Q: Which surface of the target does this binder cover?

A: The target is the UPF0102 protein GLO73106DRAFT_00008350 from an unclassified Gloeocapsa. The 89-residue minibinder lays its strands across a helical face and a neighbouring proline-tryptophan loop. All structures and outcomes here come from computation rather than experiment.

Q: The target sequence is MDSIGELGEKFVAQCLENKGWKILHHRWYCPWGEIDLIAYSQLLGDQIAFIEVKTRRKYNWDLNGLLAITPSKQAKLWKTAATFLSQYPELADHPCRFDVALVTYTPGYQFTLQEYLEAAFQ

The starting binder is MKNLNFKFKEVKFGPRKVSVYRLELPKNGYILIVIITSSESITASVGLALGNSKDKKEYKVIDFSEKFKTEEEALEKGIEEVIKILEKL

The two are predicted to dock like this:
């Protein structure tokens, strides 16, 4: 059974696919961490996006705090992404970015993509 | 260097260079030595992924706190740690 966070990630994945992205990986792991979604867009110039998905109940959050990624978390995500690229060298020359998606939900798992921050950090 | 069969890959990611040395272990486990070089520092880490079976891995990390003067010193530190890990397996 999928957790609420996993359902939120699948919702974002569908949103990205509807916009022409291909989802390369869902929950890619290495010793330093996990990336929730890794996506590819030929339309955006062979763009790779490493997406952090934040899933929260509607009306139970502070938007500024939810979109911020701490320096420590940024470092972990960066290291995880670098490790990914080392294992998929055919992707290493593609432009890469880190995105943050905020998903909110109501009872019955009605999801809304509340915010999508492209290139949230480097 | 000991006769360990590391596979080496290096990528440039933003302003930083990332050198990854990968050692395969049984049951799809692995050890990584990751060296990150920027204009300001050279750092090293060792990551271990162990599988009991095919799908679920246990992860352990050692992120060295020191900054290294050279990538060679960073690698030597990483290899030293890998040898210690292998002695316990």
């Amino acid at each position: 059974m999928d957790s609420i966070g996993e359902l939120g990630e699948k919702f974002v994945a569908q949103c990205l696919e509807n916009k022409g992205w291909k989802i390369l990986h869902h929950r890619w792991y290495c010793p330093w961490g996990e990336i929730d979604l890794i996506a590819y867009s030929q339309l955006l110039g062979d763009q790779i996006a490493f997406i952090e998905v934040k899933t929260r109940r509607k009306y139970n959050w502070d938007l500024n705090g939810l979109l911020a990624i701490t320096p420590s978390k940024q470092a972990k995500l960066w290291k995880t992404a670098a490790t990914f690229l080392s294992q998929y060298p055919e992707l290493a020359d593609h432009p890469c970015r880190f995105d943050v998606a905020l998903v909110t939900y109501t009872p019955g798992y009605q999801f809304t993509l509340q915010e999508y921050l492209e290139a949230a950090f480097q | 260097m000991k006769n360990l069969n590391f596979k080496f890959k290096e990528v440039k990611f933003g302003p930083r260079k990332v050198s990854v040395y990968r050692l395969e272990l049984p049951k799809n486990g692995y050890i990584l030595i990751v060296i990150i070089t920027s204009s300001e520092s050279i750092t090293a880490s060792v990551g271990l992924a162990l599988g009991n079976s095919k799908d679920k891995k246990e992860y352990k990390v050692i992120d060295f706190s020191e900054k290294f003067k050279t990538e060679e010193e960073a690698l030597e530190k990483g290899i030293e740690e890998v040898i210690k890990i292998l002695e316990k397996l």

Call the best design so far the parent. Is the Val20→Ala, Leu32→Ala design predicted to bind more strongly or more weakly than this first parent?

A: More weakly, so the parent stays. Binder position 20 trades target Ser86 for Ala82, position 32 lets go of target Trp32, and the binder shifts. The shorter side chains probably support the interface less well, though their effects cannot be separated.

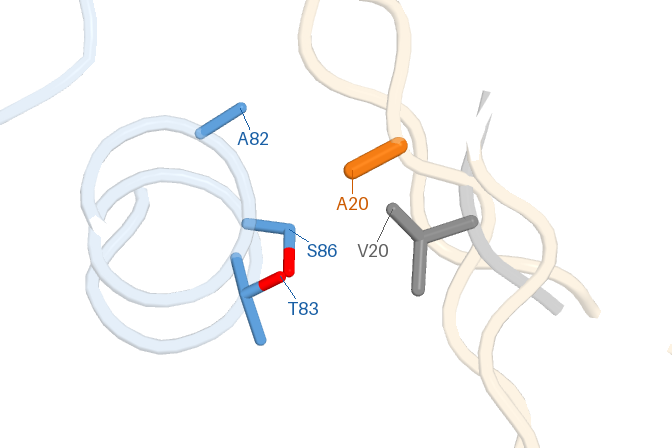
Val20→Ala near target Ala82, Thr83 and Ser86, with the old side chain gray, the new one orange and target residues blue. Here and below, any dashes link polar atoms that lie close in one sampled model; the text follows the consensus of the predictions, so the two can differ.

Q: Does Phe13→Ser increase predicted binding, decrease it or leave it unchanged?

A: It decreases it greatly. Binder Phe13, on the first strand, nestles among target Trp78, Ala81, Ala82, Leu85, Cys96 and Phe98. Serine reaches only Trp78, presumably leaving this hydrophobic pocket unfilled.

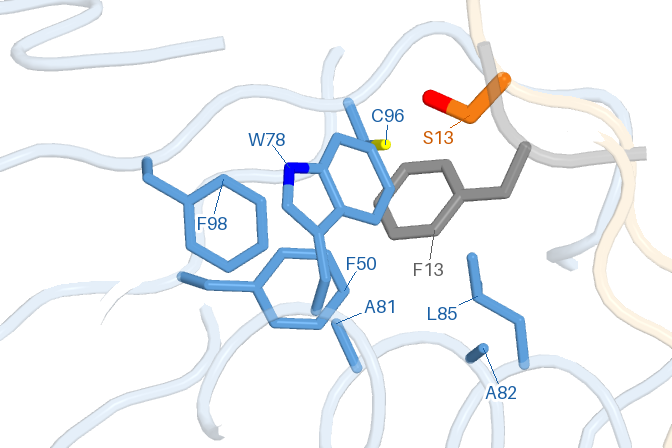
Phe13→Ser among target Trp78, Ala82, Leu85 and Phe98.

Q: Is modelled binding preserved, improved or reduced following Val11→His and Ala49→Ser?

A: Improved, and both mutations enter the parent. Binder His11 keeps valine's contact with target Leu85, adds Ala82 and hydrogen-bonds to that residue's backbone, which valine's side chain cannot do. Position 49 only grazes target Pro31 either way, so histidine offers the more visible explanation, although it is not tested alone.

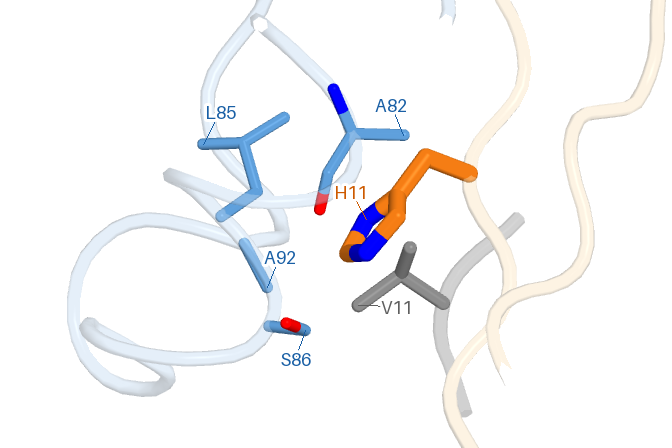
Val11→His beside target Ala82, Leu85 and Ser86.

Q: Is the Val34→Ser design expected to be a stronger or weaker binder than the parent?

A: Stronger, and it becomes the parent. Both side chains, on the third strand, touch target Trp32 and Lys79, so their contacts do not explain the gain. A small hydroxyl group may suit the charged lysine's surroundings better.

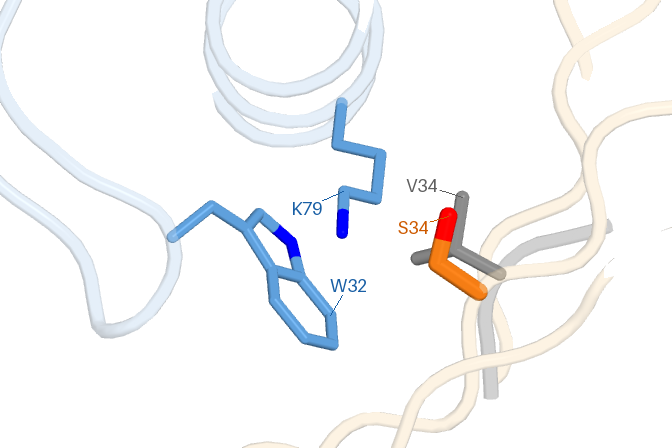
Val34→Ser beside target Trp32 and Lys79.

Q: How would you classify the predicted effect of His11→Phe, Phe13→Gln, Arg16→Lys and Val18→Ala?

A: As a large decrease in binding. Binder Gln13 keeps target Trp78 and hydrogen-bonds to the Cys96 backbone but abandons the rest of the pocket, while Lys16 loses arginine's bond to the target's Gln122 backbone. Binder Phe11 and Ala18 both reach Trp78, apparently without compensating.

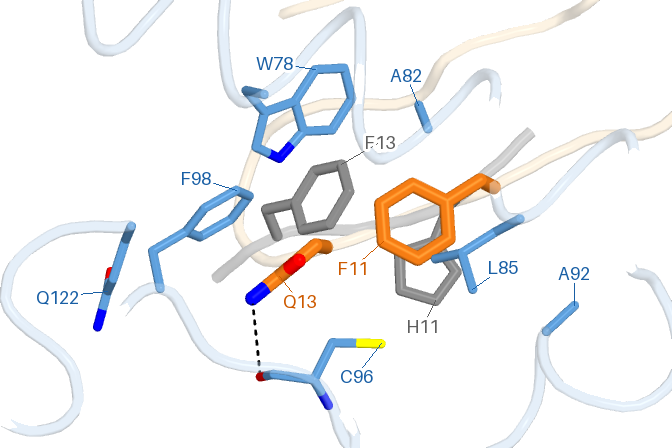
Phe13→Gln and His11→Phe near target Trp78, Leu85 and Cys96.

Q: Does Lys60→Ile preserve, improve or reduce computed binding?

A: It preserves it, and the parent stays. The binder's lysine, on the fifth strand, merely brushes target Pro31, and isoleucine makes no lasting contact, so little seems to be at stake.

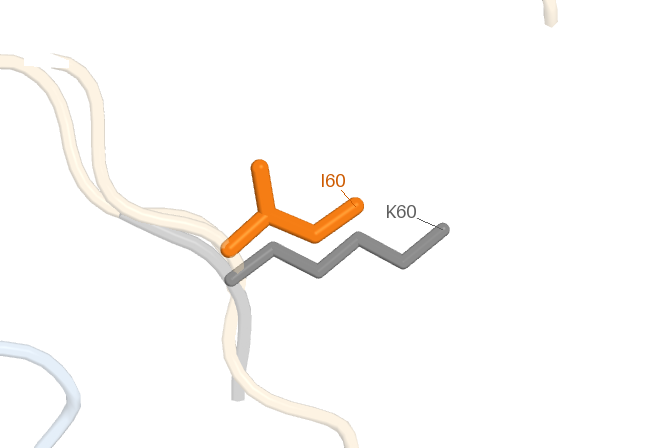
Lys60→Ile, with no target residue close enough to draw.

Q: With Arg16→Lys, Leu32→Glu, Ser34→Val and Asp63→Ala, is the prediction stronger or weaker binding?

A: Weaker. The binder loses Asp63's salt bridge to target Lys79 and Arg16's bond to target Gln122. Binder Glu32 hydrogen-bonds to target Trp32 and Thr83 but gives up leucine's packing against the loop. Undoing the favorable Ser34 probably costs something too.

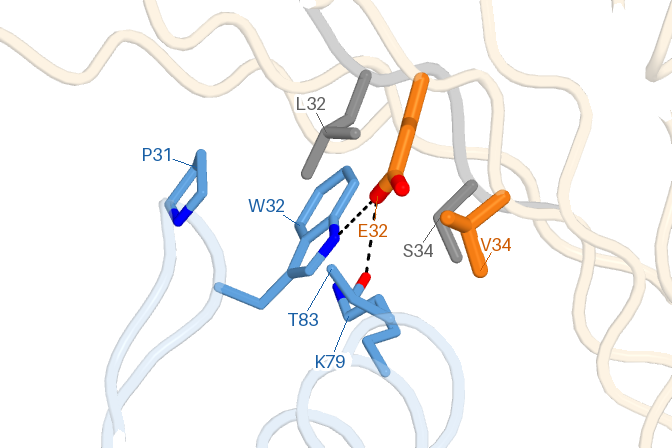
Leu32→Glu and Ser34→Val near target Trp32, Lys79 and Thr83.

Q: Is expected binding increased, decreased or unchanged by Phe13→Tyr, Ile36→Ser, Ser45→Gly and Tyr59→Ile?

A: Sharply decreased. Binder Tyr13 bonds to the target's Cys96 backbone but leaves Ala81, Ala82, Leu85 and Phe98, perhaps because its hydroxyl needs a polar partner. Binder positions 36 and 45 also loosen their hold on target Lys79, and position 59 loses target Cys30, so the cost may be shared.

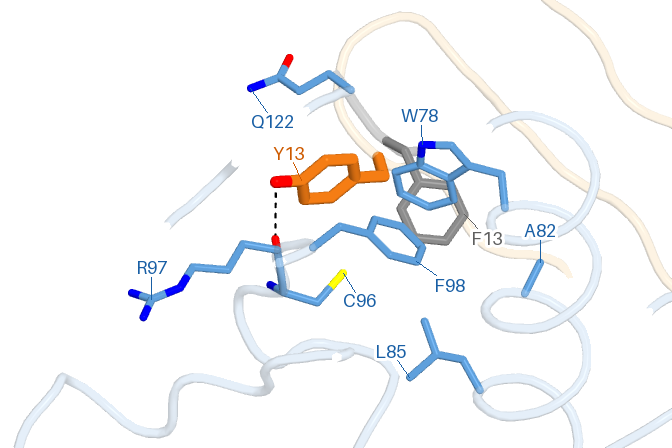
Phe13→Tyr near target Trp78, Cys96 and Gln122.

Q: Following Arg16→Phe, is predicted binding preserved, improved or reduced?

A: Greatly reduced. Binder Arg16, on the second strand, lies against target Trp78 and bonds to the Gln122 backbone. Phenylalanine cannot make that bond and instead meets target Trp78, Lys79 and Ala82, with the binder docked differently. A hydrophobic group here may favor a poorer arrangement.

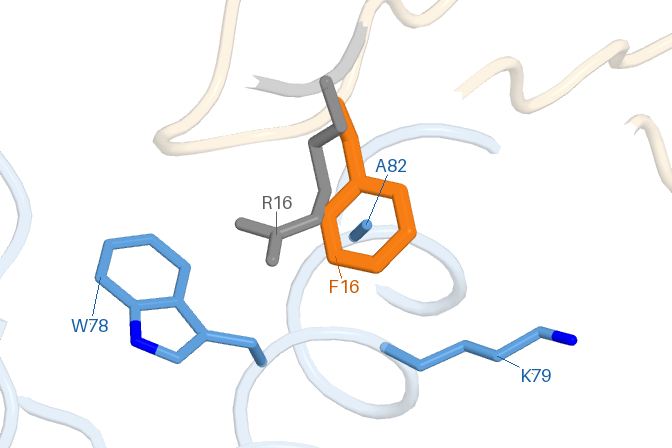
Arg16→Phe near target Trp78, Lys79 and Ala82, with the old binder laid onto the new pose.

Q: Should Lys9→Arg with Ser45→Ala give a stronger or weaker binder?

A: Neither, as it is predicted to be about level with the parent, which stays. Binder position 9 touches target Ser86 either way. Ala45 keeps target Trp32 but loses serine's hydrogen bond to Lys79, suggesting that bond is dispensable.

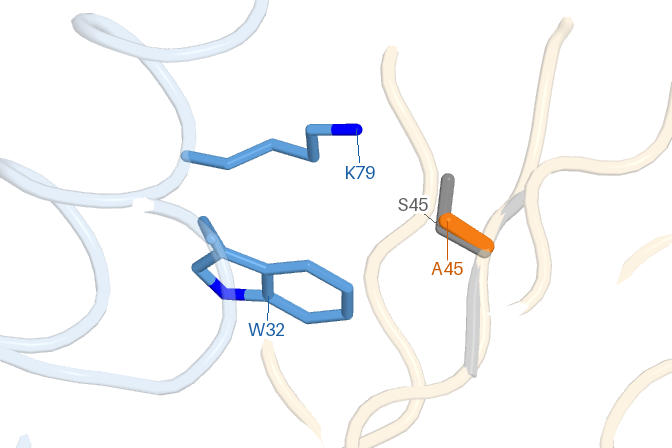
Ser45→Ala beside target Trp32 and Lys79.

Q: How do Lys9→Arg, Arg16→Phe, Tyr30→Arg and Tyr59→Arg affect modelled binding?

A: They decrease it greatly. The binder's two tyrosines rest against target Pro31 in the parent. Here the binder sits differently, with Arg59 forming a salt bridge to target Glu90 and Arg9 reaching target Asp93. Phe16 is already harmful alone, so the arginines' share is unclear.

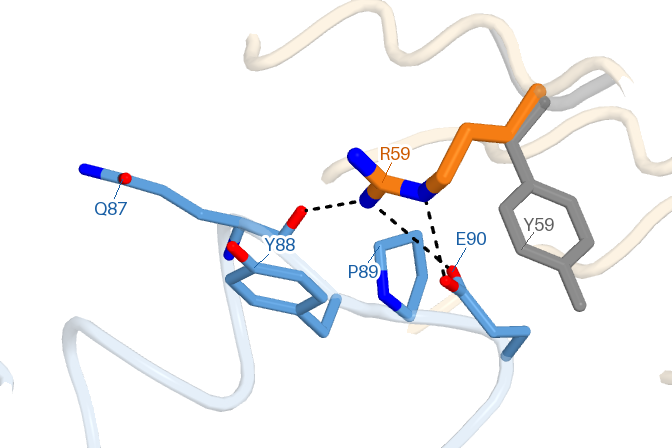
Tyr59→Arg near target Gln87, Tyr88 and Glu90, with the old binder laid onto the new pose.

Q: Is computed binding preserved, improved or reduced after Lys9→Arg, Arg22→Gln, Lys54→Pro and Val61→Ala?

A: Improved, and all four carry forward. Binder Arg9 adds target Pro89 to its Ser86 contact, and Gln22 turns a glancing touch of target Gln87 into a hydrogen bond. Ala61 keeps target Trp32 but loses Pro31, while position 54, in a binder loop, stays off the interface. Binder His11 also gains bonds to target Ser86 and the Ala82 backbone. Better polar pairing along the helix may be responsible, but no single mutation can be credited.

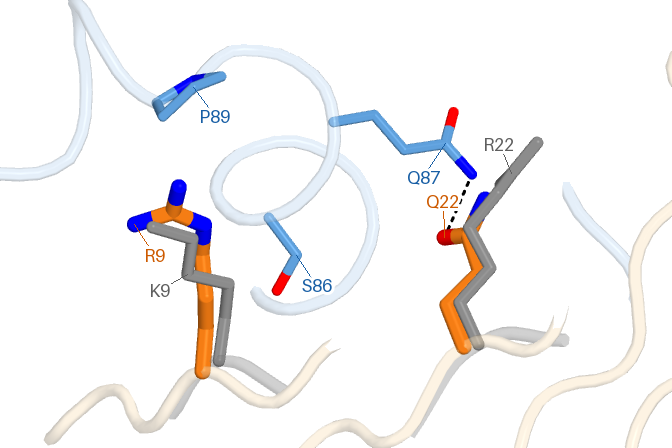
Lys9→Arg and Arg22→Gln near target Ser86, Gln87 and Pro89.

Q: Is the Ser45→Ala, Ile83→Val design predicted to be stronger or weaker than this parent?

A: About on par, so neither mutation is kept. Binder position 45 again gives up its bond to target Lys79 while retaining Trp32. Position 83, in the binder's helix, has no stable target contact before or after.

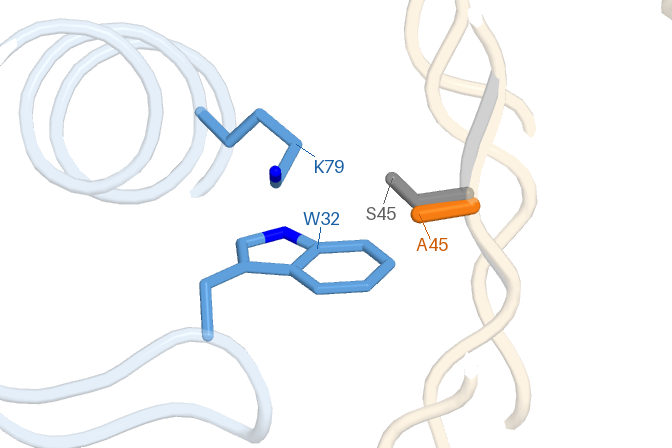
Ser45→Ala next to target Trp32 and Lys79.

Q: Do Phe13→Lys, Val20→Ile, Leu32→Val and Tyr59→His increase expected binding, decrease it or leave it unchanged?

A: They decrease it. Binder Lys13 touches target Trp78 and Cys96 and bonds to the His94 backbone, but loses most of phenylalanine's packing, a plausible cost. Ile20 picks up target Thr83 as Val32 drops it, and His59 loses target Tyr29.

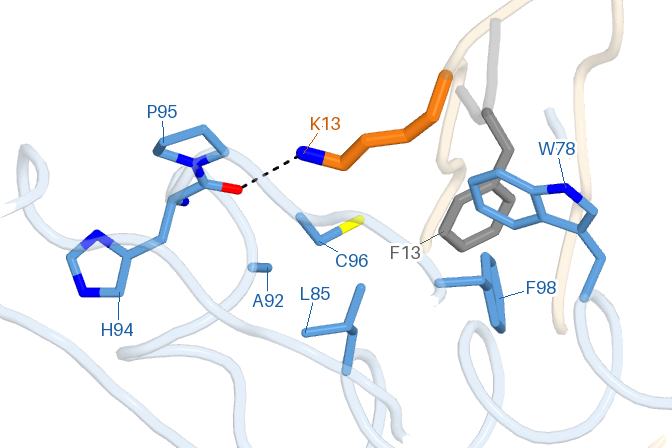
Phe13→Lys near target Trp78, His94 and Cys96.

Q: Is predicted binding preserved, improved or reduced with Gly14→Asp, Arg16→Ser, Ser34→Arg and Leu48→Val?

A: Greatly reduced. The binder cannot be placed reliably, so its new contacts are unknown. In the parent, Gly14 and Leu48 only skim the target, Arg16 meets target Trp78, and Ser34 sits against target Trp32 and Lys79. Arginine at 34 might crowd that spot and repel the lysine.

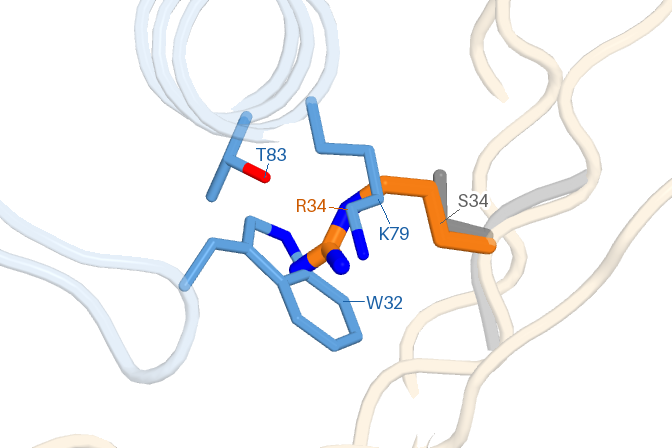
Ser34→Arg near target Trp32, Lys79 and Thr83, with the variant laid onto the parent's pose.

Q: Do Arg9→Trp and Arg16→Met make a stronger or weaker binder?

A: A far weaker one, by prediction. The binder docks differently, with Trp9 keeping target Pro89 but losing Ser86. Binder Met16 spreads from target Trp78 onto Lys79 and Ala82, as phenylalanine does, again suggesting that a hydrophobic residue here encourages another placement.

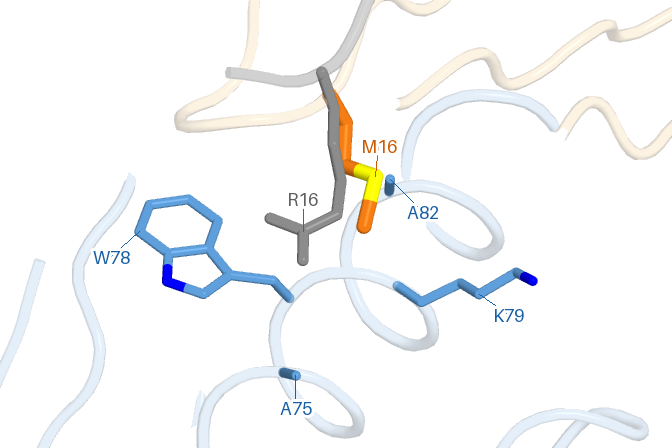
Arg16→Met near target Trp78, Lys79 and Ala82, with the old binder laid onto the new pose.

Q: How would you classify the computed effect of His11→Arg with Phe13→His?

A: Binding falls steeply. Binder Arg11 swaps hydrogen bonds with target Ala82 and Ser86 for bonds to the Ala92 and His94 backbones. His13 touches only target Trp78 and Cys96, so its smaller, more polar ring probably fills the pocket poorly.

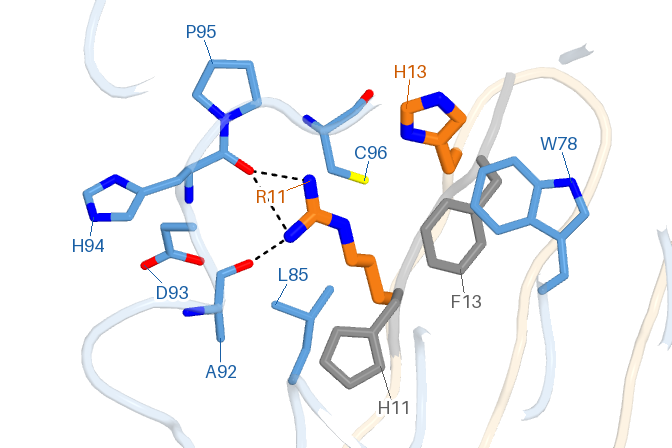
His11→Arg and Phe13→His near target Trp78, Ala92, His94 and Cys96.

Q: Does Val18→Pro preserve, improve or reduce modelled binding?

A: It reduces it greatly. Binder Pro18 keeps target Ala82 and adds Trp78, but binder His11 loses its bond to target Ser86. Proline lacks a backbone amide hydrogen and may distort the second strand.

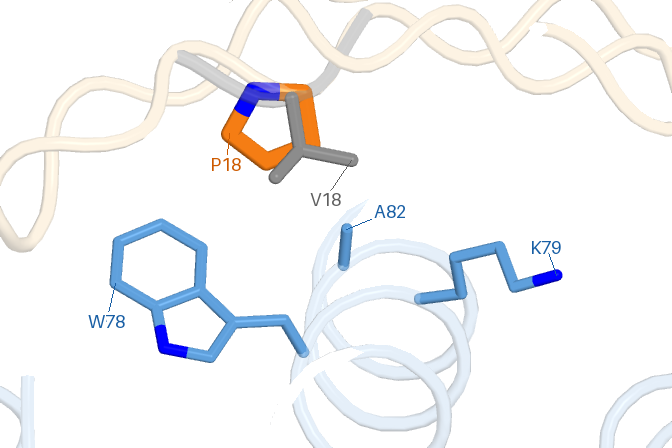
Val18→Pro beside target Trp78, Lys79 and Ala82.

Q: Which design is best overall?

A: The one carrying Lys9→Arg, Val11→His, Arg22→Gln, Val34→Ser, Ala49→Ser, Lys54→Pro and Val61→Ala. It is predicted to bind far better than the start, with a confidently modelled interface.

Its sequence is MKNLNFKFREHKFGPRKVSVYQLELPKNGYILISIITSSESITASVGLSLGNSPDKKEYKAIDFSEKFKTEEEALEKGIEEVIKILEKL

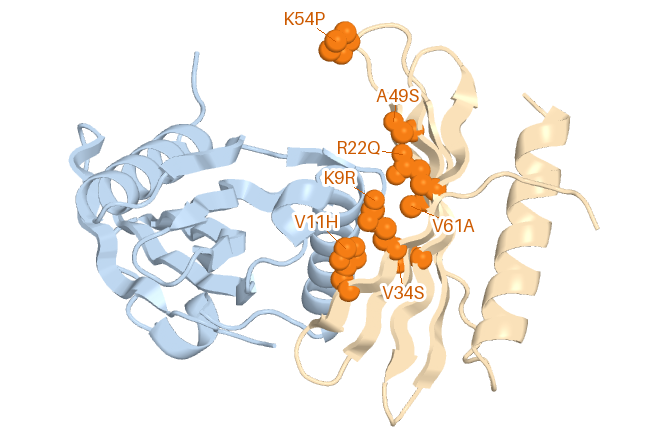
The final complex, with the target pale blue, the binder pale orange and side chains that differ from the start as orange spheres.

Q: What does this target want from a binder?

A: The predictions favor phenylalanine at binder position 13, filling the pocket around target Trp78, Leu85 and Phe98. Every design replacing it fares worse. Along the helix, they favor Arg16 against target Trp78, valine at 18, and the hydrogen-bonding His11 and Gln22, though those two arrive alongside other mutations.

Near target Trp32 and Lys79, small, polar Ser34 is preferred to valine. The best design also keeps Asp63 opposite that lysine, and Tyr30, Leu32 and Tyr59 against the target loop, while binder positions 45 and 60 tolerate some change. The predictions argue against polar replacements at 13, hydrophobic residues at 16 and proline at 18, and suggest that new hydrogen bonds do not readily repay the loss of a well-filled hydrophobic pocket.